The target is a dioxygenase from Pseudomonadota, or possibly one domain of it.

Target sequence: MADLVLVLPSGRELELPYLGEPPHGDSFHSLTIDGAPLPGYLWGSHFVSTADSRYLAGDWMAEKFERKTIVIDISARRYLVLPKRVPGIRFHGLTLLGDGQRQIEGFEIEDSQGWMAF

Starting nanobody, numbered sequentially along the chain: QVQLQESGGGLVQAGGSLRLSCAASGNSVSDLFVGWYRQAPGKERELVASISVDGKINYADSVKGRFTISRDNAKNTVYLQMNSLKPEDTAVYYCAANLANEVILKIGGKLYFNYWGQGTQVTVSS

Predicted starting complex, target first:
């Protein structure tokens, strides 16, 4: 399997070095932003971004193979890990929606949330 | 959902010019990352030019200074102006795009777009 590069809507590129691939699973990768490594691993190849390329979301996993959804604030180098994986993610403005979710059911990004720095 | 239709191809003599158009429907081109690809017979598709949502432009080395990509939001169209055409520019030209809230994967230096047009033939005779 190969390293990924994510090309954001702004044209910014994020390098995701290949780390491994479990049987019958997607590959997983690391991410470093401005020299700072994101904890955990980005899983698979399905990622979405806000139109301004500030926020990136996708599948994430910690040391144990429990897949969750992460939201990364690229400009502030901070992240949120949602309690459960949200399938079929997309952004509508600053709201992260999953399959079949209406806007009021989505996850709205706010500064007051429990962001973790990296 | 995003549909792309190329036009403007044809037969042209070396040194001539053509303007290709990529008309989008299902989404505004202002919210698309758009690329032009070409594929000559027996060769892999290669990226020729791209324009990001924020207007960042990239060209393949083989076309720099001769080709210009541009976006017209009022006409919902992306253009590829091709000047000083050479026989080696002969190919089927494809428009490709991704939505603003989608990232594009790049693997081994190649971009992988989600939406593709059907292509338009450009033939440059000597």
């Amino acid at each position: 399997m190969a390293d990924l590069v994510l090309v954001l809507p702004s044209g910014r590129e994020l390098e995701l070095p290949y780390l491994g691939e479990p049987p019958h699973g997607d590959s997983f990768h690391s991410l470093t932003i401005d020299g700072a490594p994101l904890p955990g691993y980005l899983w698979g190849s399905h990622f979405v971004s806000t139109a301004d390329s500030r926020y990136l979301a996708g599948d994430w996993m910690a040391e144990k193979f429990e897949r969750k959804t992460i939201v990364i604030d690229i400009s502030a180098r901070r992240y949120l890990v949602l309690p459960k994986r949200v399938p079929g993610i997309r952004f509508h403005g600053l709201t992260l929606l999953g399959d079949g979710q209406r806007q009021i059911e989505g996850f709205e990004i706010e500064d007051s949330q429990g962001w973790m720095a990296f | 959902q995003v549909q792309l239709q190329e036009s403007g191809g044809g037969l042209v003599q070396a040194g001539g010019s053509l303007r290709l158009s990529c008309a989008a429907s299902g989404n505004s081109v202002s919210d698309l990352f758009v690329g032009w690809y070409r594929q000559a017979p027996g060769k892999e598709r290669e990226l020729v030019a791209s324009i990001s949502v924020d207007g960042k432009i990239n060209y393949a080395d083989s076309v720099k200074g001769r080709f210009t990509i541009s976006r017209d939001n009022a006409k919902n169209t992306v253009y590829l102006q091709m000047n000083s055409l050479k026989p080696e520019d002969t190919a089927v030209y494809y428009c490709a795009a991704n939505l603003a809230n989608e990232v594009i994967l790049k693997i081994g230096g190649k971009l992988y777009f989600n939406y593709w047009g059907q292509g338009t033939q450009v033939t440059v005779s000597s």

All structures and binding outcomes here are computer predictions, not measurements.

## Step 1: Position 103

What happens when the nanobody's valine 103, in CDR3, is mutated to alanine? It scores far below the starting design, which remains the template. Val103 nestles against the target's Leu6, Leu8, Phe47 and Val48, whereas the alanine version cannot be placed on the target with confidence. This particular template seems to depend on that hydrophobic contact.

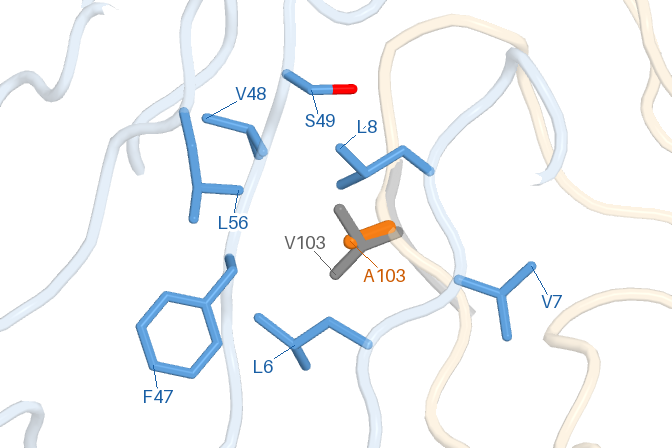
Valine 103 to alanine, with the old side chain in gray, the new one in orange and target residues, including Leu6, Leu8, Phe47 and Val48, in blue. The close-ups each come from a single predicted structure, whose polar contacts are dashed; the text follows the consensus of the predictions, so the two can differ.

## Step 2: Position 52

How does serine 52 to leucine, in CDR2, fare? It ranks about level with the template and is not kept. The serine only grazes the target's Pro9, Ser10 and Gly11, and the leucine just brushes Gly11, so the added bulk finds little to rest against.

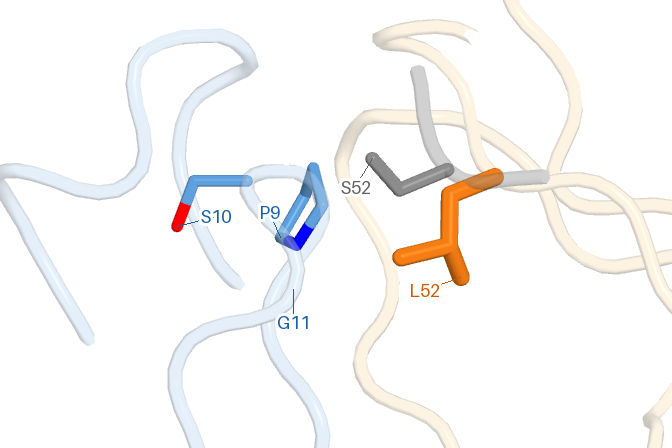
Serine 52 to leucine, with target Pro9, Ser10 and Gly11.

## Step 3: Position 105

What does leucine 105 to threonine do in CDR3? Predicted binding is weaker, and leucine stays. Leu105 rests on Ser45, in a target loop, but with threonine no reliable binding arrangement emerges. A shorter, more polar side chain may cover this spot less well.

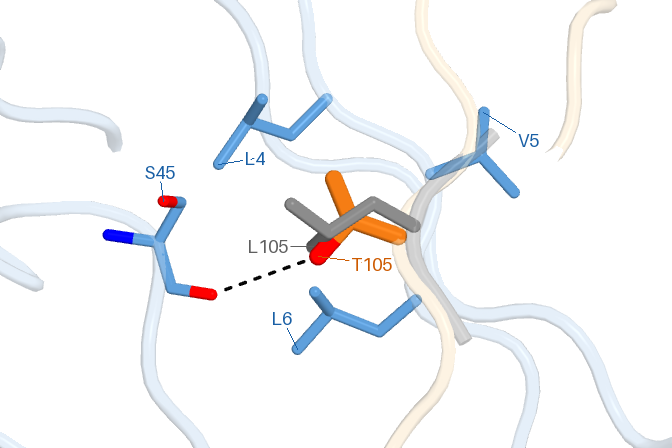
Leucine 105 to threonine, with target Leu4, Val5, Leu6 and Ser45.

## Step 4: Position 53

Does valine 53 to tyrosine, in CDR2, make a difference? It scores about the same, so the template stands. Val53 lies against the target's Pro9 and forms a backbone hydrogen bond with it. Tyrosine only skims target Pro9 and Ala51, while the binder's Val103 picks up contact with target Ser49. The hydrogen bond appears dispensable.

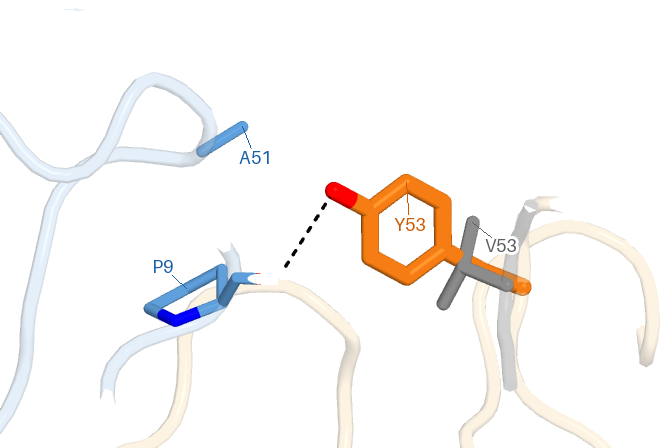
Valine 53 to tyrosine, with the old binder laid onto the new pose, near target Pro9 and Ala51.

## Step 5: Position 103

What comes of valine 103 to glycine? The design ranks far worse and is dropped. No dependable pose replaces the one in which valine meets the target's Leu6, Leu8, Phe47 and Val48. Glycine has no side chain to offer this patch, and it may also loosen CDR3.

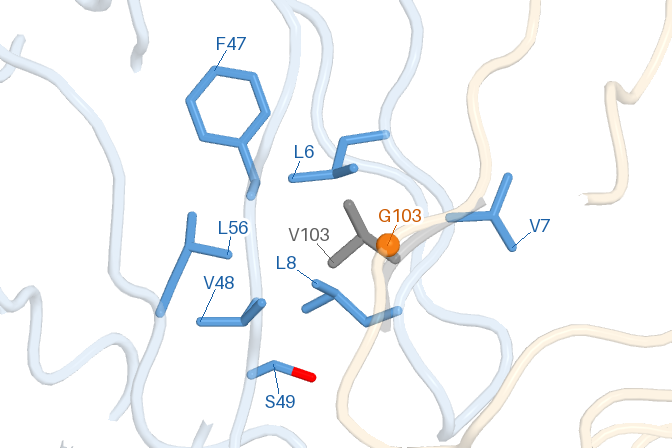
Valine 103 to glycine, with target residues including Leu6, Leu8, Phe47 and Val48.

## Step 6: Position 107

How does isoleucine 107 to valine, in CDR3, compare? Predicted binding is essentially unchanged, and isoleucine stays. Ile107 leans on the target's Leu4, while the shorter valine only brushes Ala2, Asp3 and Leu4. Close packing at this end of the target strand seems to add little.

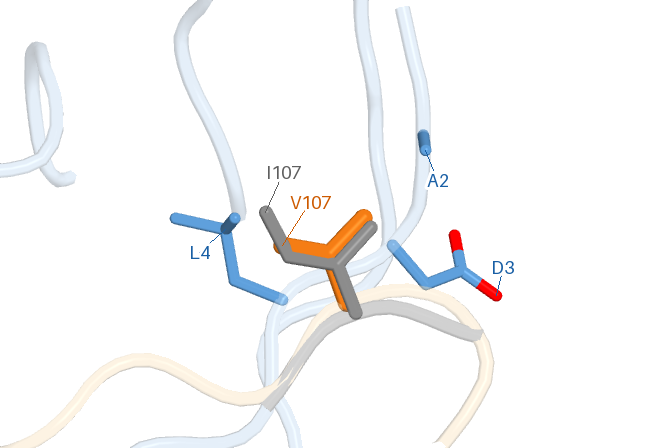
Isoleucine 107 to valine, with target Ala2, Asp3 and Leu4.

## Step 7: Position 103

What about valine 103 to methionine? It scores far below the template and is discarded. Valine's fit against the target's Leu6, Leu8, Phe47 and Val48 again gives way to an uncertain pose. Methionine is hydrophobic too, but long and flexible, which suggests that size and shape matter here.

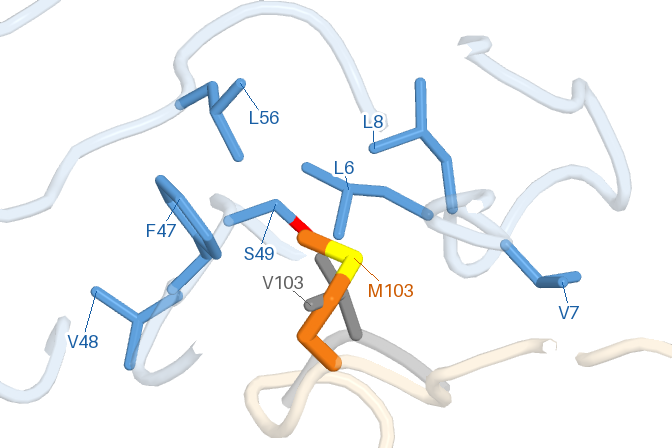
Valine 103 to methionine, with target residues including Leu6, Leu8, Phe47 and Val48.

## Step 8: Position 33

What follows from phenylalanine 33 to tyrosine, in CDR1? The two rank about equally, and the template is unchanged. Phe33 sits against the target's Val7, whereas tyrosine makes no lasting contact with the target. That ring contact is probably peripheral.

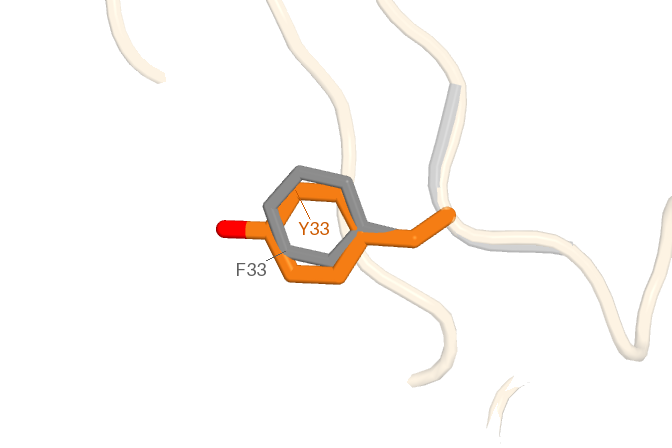
Phenylalanine 33 to tyrosine, with the old binder laid onto the new pose and no target residue close enough to draw.

## Step 9: Position 101

How does asparagine 101 to aspartate, in CDR3, turn out? Predicted binding is stronger, and this design becomes the template. Asn101 makes a backbone-to-backbone hydrogen bond with the target's Ser49 and also bonds to the backbone of Phe91. Aspartate keeps both, settles against target Val48, Arg90 and Phe91, and forms a salt bridge with Arg90. A negative charge suits an arginine neighbor, but the gain could also come from simply removing the asparagine amide.

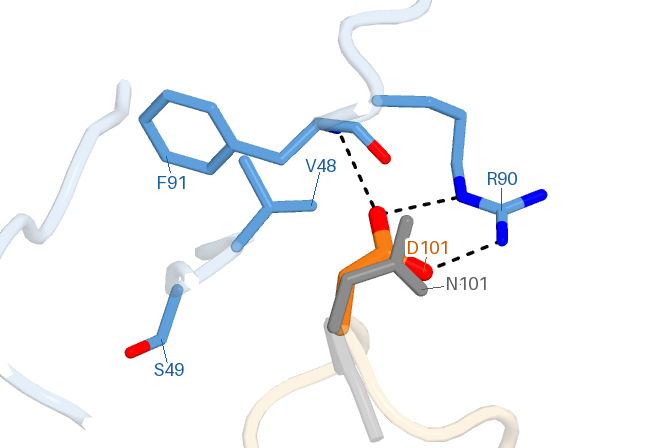
Asparagine 101 to aspartate, with target Val48, Ser49, Arg90 and Phe91.

## Step 10: Position 105

Where does leucine 105 to tyrosine rank? It ranks worse than the template and is set aside. Tyrosine keeps leucine's contact with the target's Ser45, reaches Leu6, and hydrogen bonds to the backbone of Ser45 and Phe47. The binder's Phe33 and Ser52 also gain contacts, with target Pro9 and Ser10 respectively. However, binder Asp101 parts from target Arg90, and binder Val103 from target Leu8. The large ring may shift CDR3, and with threonine also falling short, leucine's size and nonpolar character seem the better match.

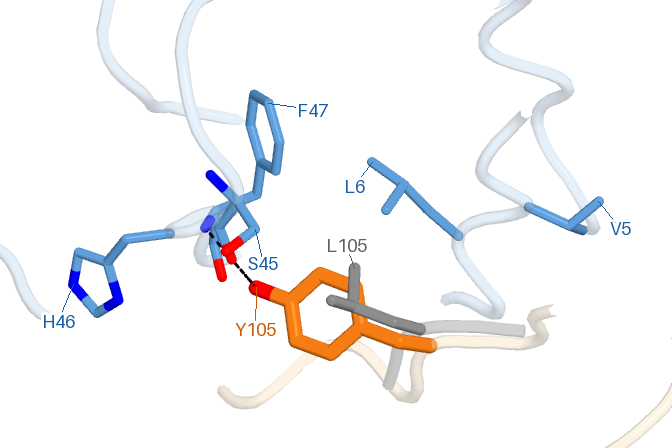
Leucine 105 to tyrosine, with target residues including Leu6, Ser45 and Phe47.

## Step 11: Position 104

What is the effect of isoleucine 104 to phenylalanine, in CDR3? It scores below the template, so isoleucine remains. Both residues form a backbone hydrogen bond with the target's Val7. The ring adds packing on Val7, and binder Val103 gains contact with target Ser49, but binder Asp101 loses its hold on target Arg90 and its bond to the Phe91 backbone. Making room for the ring may unsettle the rest of the loop.

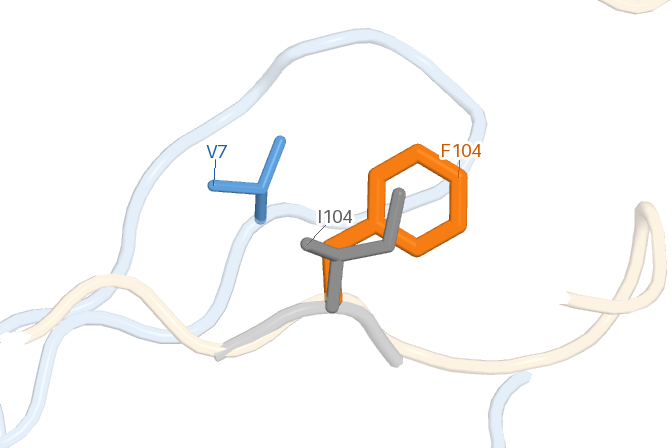
Isoleucine 104 to phenylalanine, with target Val7.

## Step 12: Position 54

Does aspartate 54 to isoleucine, in CDR2, matter? Predicted binding holds about steady, and the mutation is not adopted. In this template the aspartate merely grazes the target's Pro9 and Ser10, while isoleucine rests on Ser10. A hydrophobic group presumably gains little against a small polar residue.

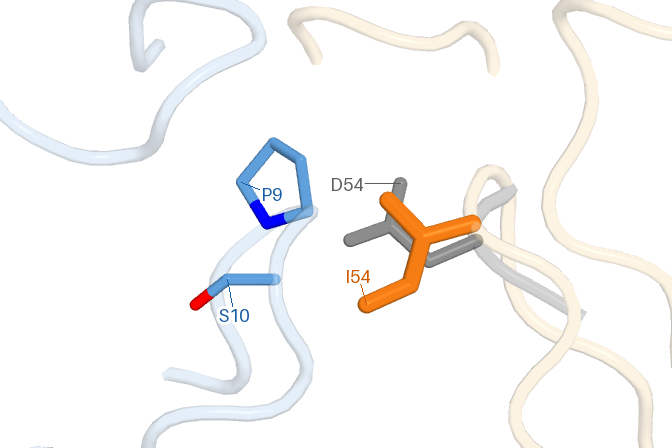
Aspartate 54 to isoleucine, with target Pro9 and Ser10.

## Step 13: Position 101

What happens with aspartate 101 to glutamate? It ranks about the same, and aspartate stays. The longer side chain gives up aspartate's contacts with the target's Val48, Arg90 and Phe91, leaving only the backbone bond to Ser49. The binder's Val103 and Leu105 lose some packing, while its Phe33, Ser52 and Lys56 gain contacts along target Pro9 to Gly11. These shifts may offset one another.

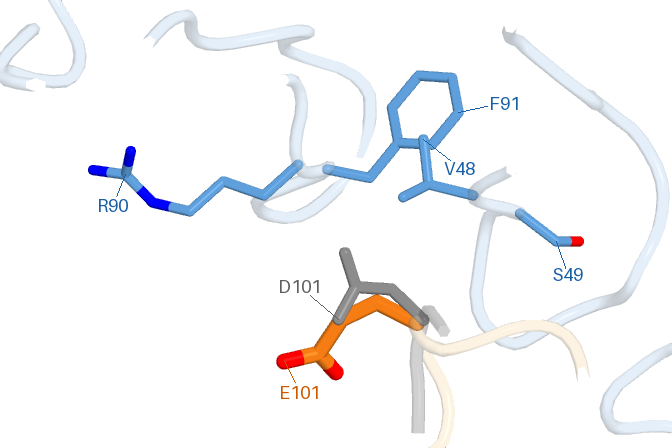
Aspartate 101 to glutamate, with target Val48, Ser49, Arg90 and Phe91.

## Step 14: Position 101

And aspartate 101 to threonine? It scores on a par with the template, which is retained. Threonine likewise keeps only the backbone bond to the target's Ser49. The same shifts appear elsewhere, and binder Val103 also loses a backbone bond with target Phe47. Since a neutral residue does about as well, the salt bridge seems an incomplete explanation for aspartate's advantage over asparagine.

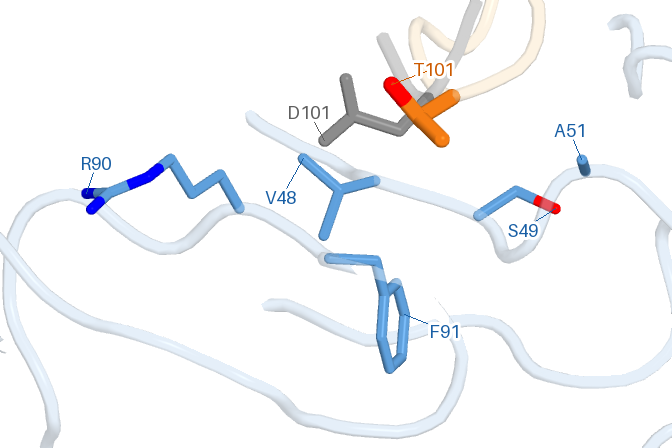
Aspartate 101 to threonine, with target residues including Val48, Ser49, Arg90 and Phe91.

## Step 15: Position 52

What does serine 52 to proline do? Predicted binding hardly moves, and serine stays. Ser52 has only a glancing contact with the target's Pro9, and proline makes no consistent contact at all. As with leucine, the position appears tolerant because it is so little involved.

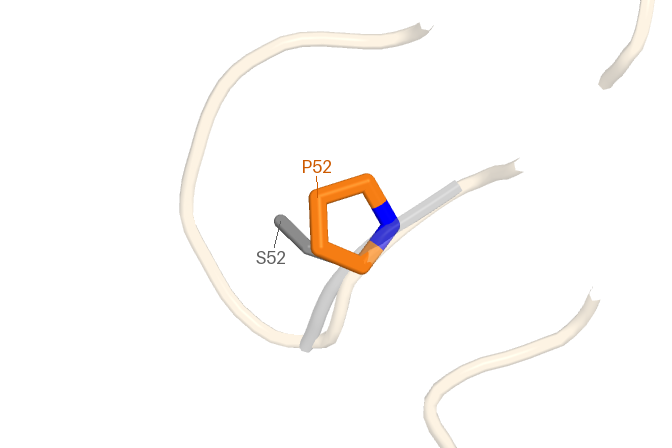
Serine 52 to proline, with the old binder laid onto the new pose and no target residue close enough to draw.

## Step 16: Position 111

How does leucine 111 to phenylalanine, in CDR3, fare? It ranks alongside the template and is not carried forward. Either side chain just skims the target's Val7, so the larger ring brings no new packing.

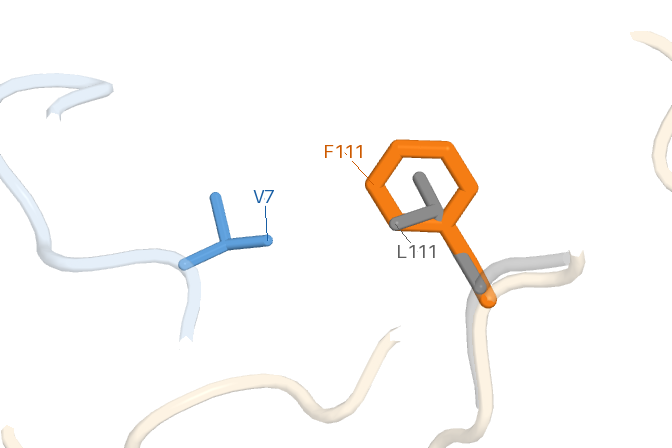
Leucine 111 to phenylalanine, with target Val7.

## Step 17: Position 99

What comes of leucine 99 to arginine, in CDR3? It scores above the template and takes its place. Leu99 lies against the target's Arg90, whereas arginine hydrogen bonds to the backbone of Ile89, in a target loop. Its long side chain ends in hydrogen bond donors well suited to a backbone carbonyl, which may explain the gain. The improvement comes even though binder Asp101 loses its salt bridge with target Arg90.

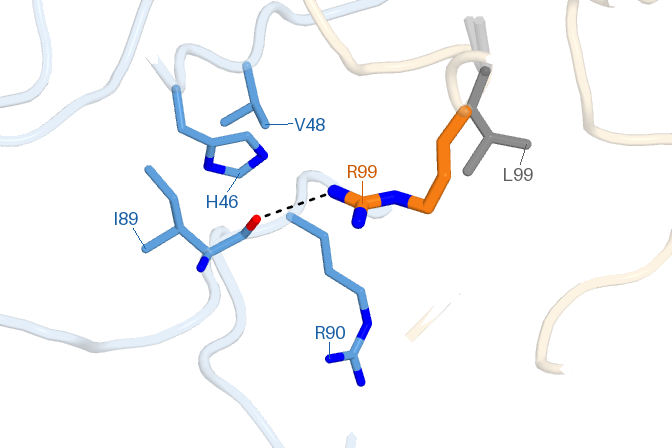
Leucine 99 to arginine, with target His46, Val48, Ile89 and Arg90.

## Step 18: Position 103

How does valine 103 to alanine fare on the current template? It ranks better and becomes the new template. Alanine keeps valine's packing on the target's Leu6 and Phe47 and the backbone bond with Phe47, but no longer reaches Leu8 or Val48. Those contacts alone do not explain the gain. The same mutation scored far below the starting design, so the binder's Asp101 and Arg99, the only other differences, evidently change what this position needs. They may secure the loop well enough for a smaller residue to seat closely, though their separate roles in this reversal are untested.

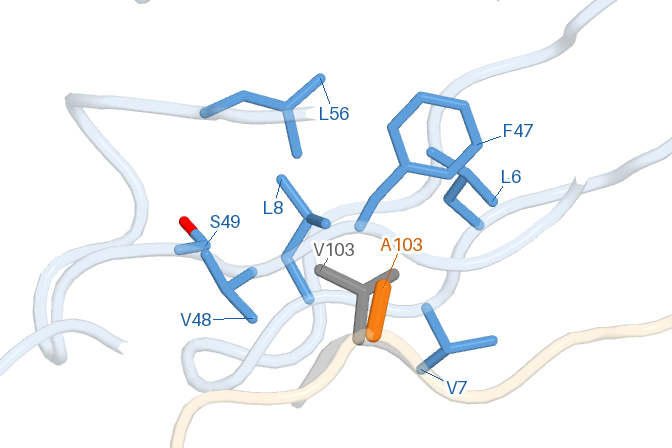
Valine 103 to alanine, with target residues including Leu6, Leu8, Phe47 and Val48.

## What the predictions favor

The best design carries asparagine 101 to aspartate, leucine 99 to arginine and valine 103 to alanine. It ranks far better than the start, and its interface is predicted with confidence.

Final sequence: QVQLQESGGGLVQAGGSLRLSCAASGNSVSDLFVGWYRQAPGKERELVASISVDGKINYADSVKGRFTISRDNAKNTVYLQMNSLKPEDTAVYYCAANRADEAILKIGGKLYFNYWGQGTQVTVSS

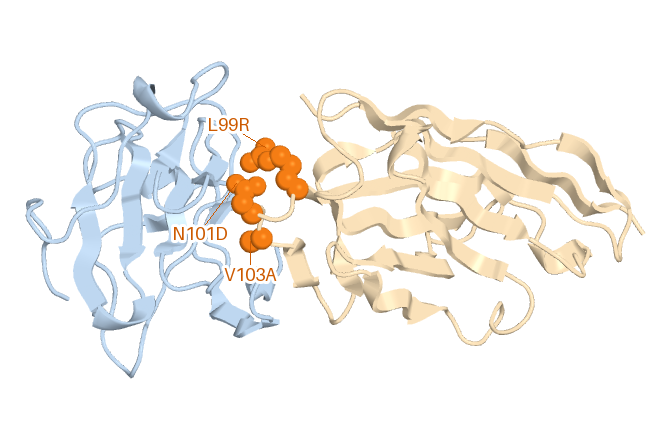
The whole final complex, with the target in pale blue, the binder in pale orange and the side chains that differ from the start as orange spheres.

The predictions favor a CDR3 that pairs its backbone with the target's strands. Binder Asp101 bonds this way to target Ser49, Ala103 to Phe47, Ile104 to Val7, and Lys106 to Val5. In addition, binder Lys106 forms a salt bridge with target Glu13 and binder Glu102 hydrogen bonds to target His46, although neither position was varied.

Among the binder's side chains, position 99 favors arginine, a long donor that reaches the target's Ile89 backbone. Position 101 favors aspartate over asparagine, with glutamate and threonine about as good, so a salt bridge there appears optional. Position 103 needs a compact nonpolar group against target Leu6 and Phe47: valine in the starting context, and alanine once Arg99 and Asp101 are present. Positions 104 and 105 favor the aliphatic isoleucine and leucine.

The predictions argue against aromatic rings at 104 and 105, even when they add contacts, against threonine at 105 and, at least in the starting context, against glycine, alanine or methionine at 103. The mutations tried at binder positions 33, 52, 53, 54, 107 and 111 make little difference, so the side chains that matter most appear to lie between positions 99 and 105.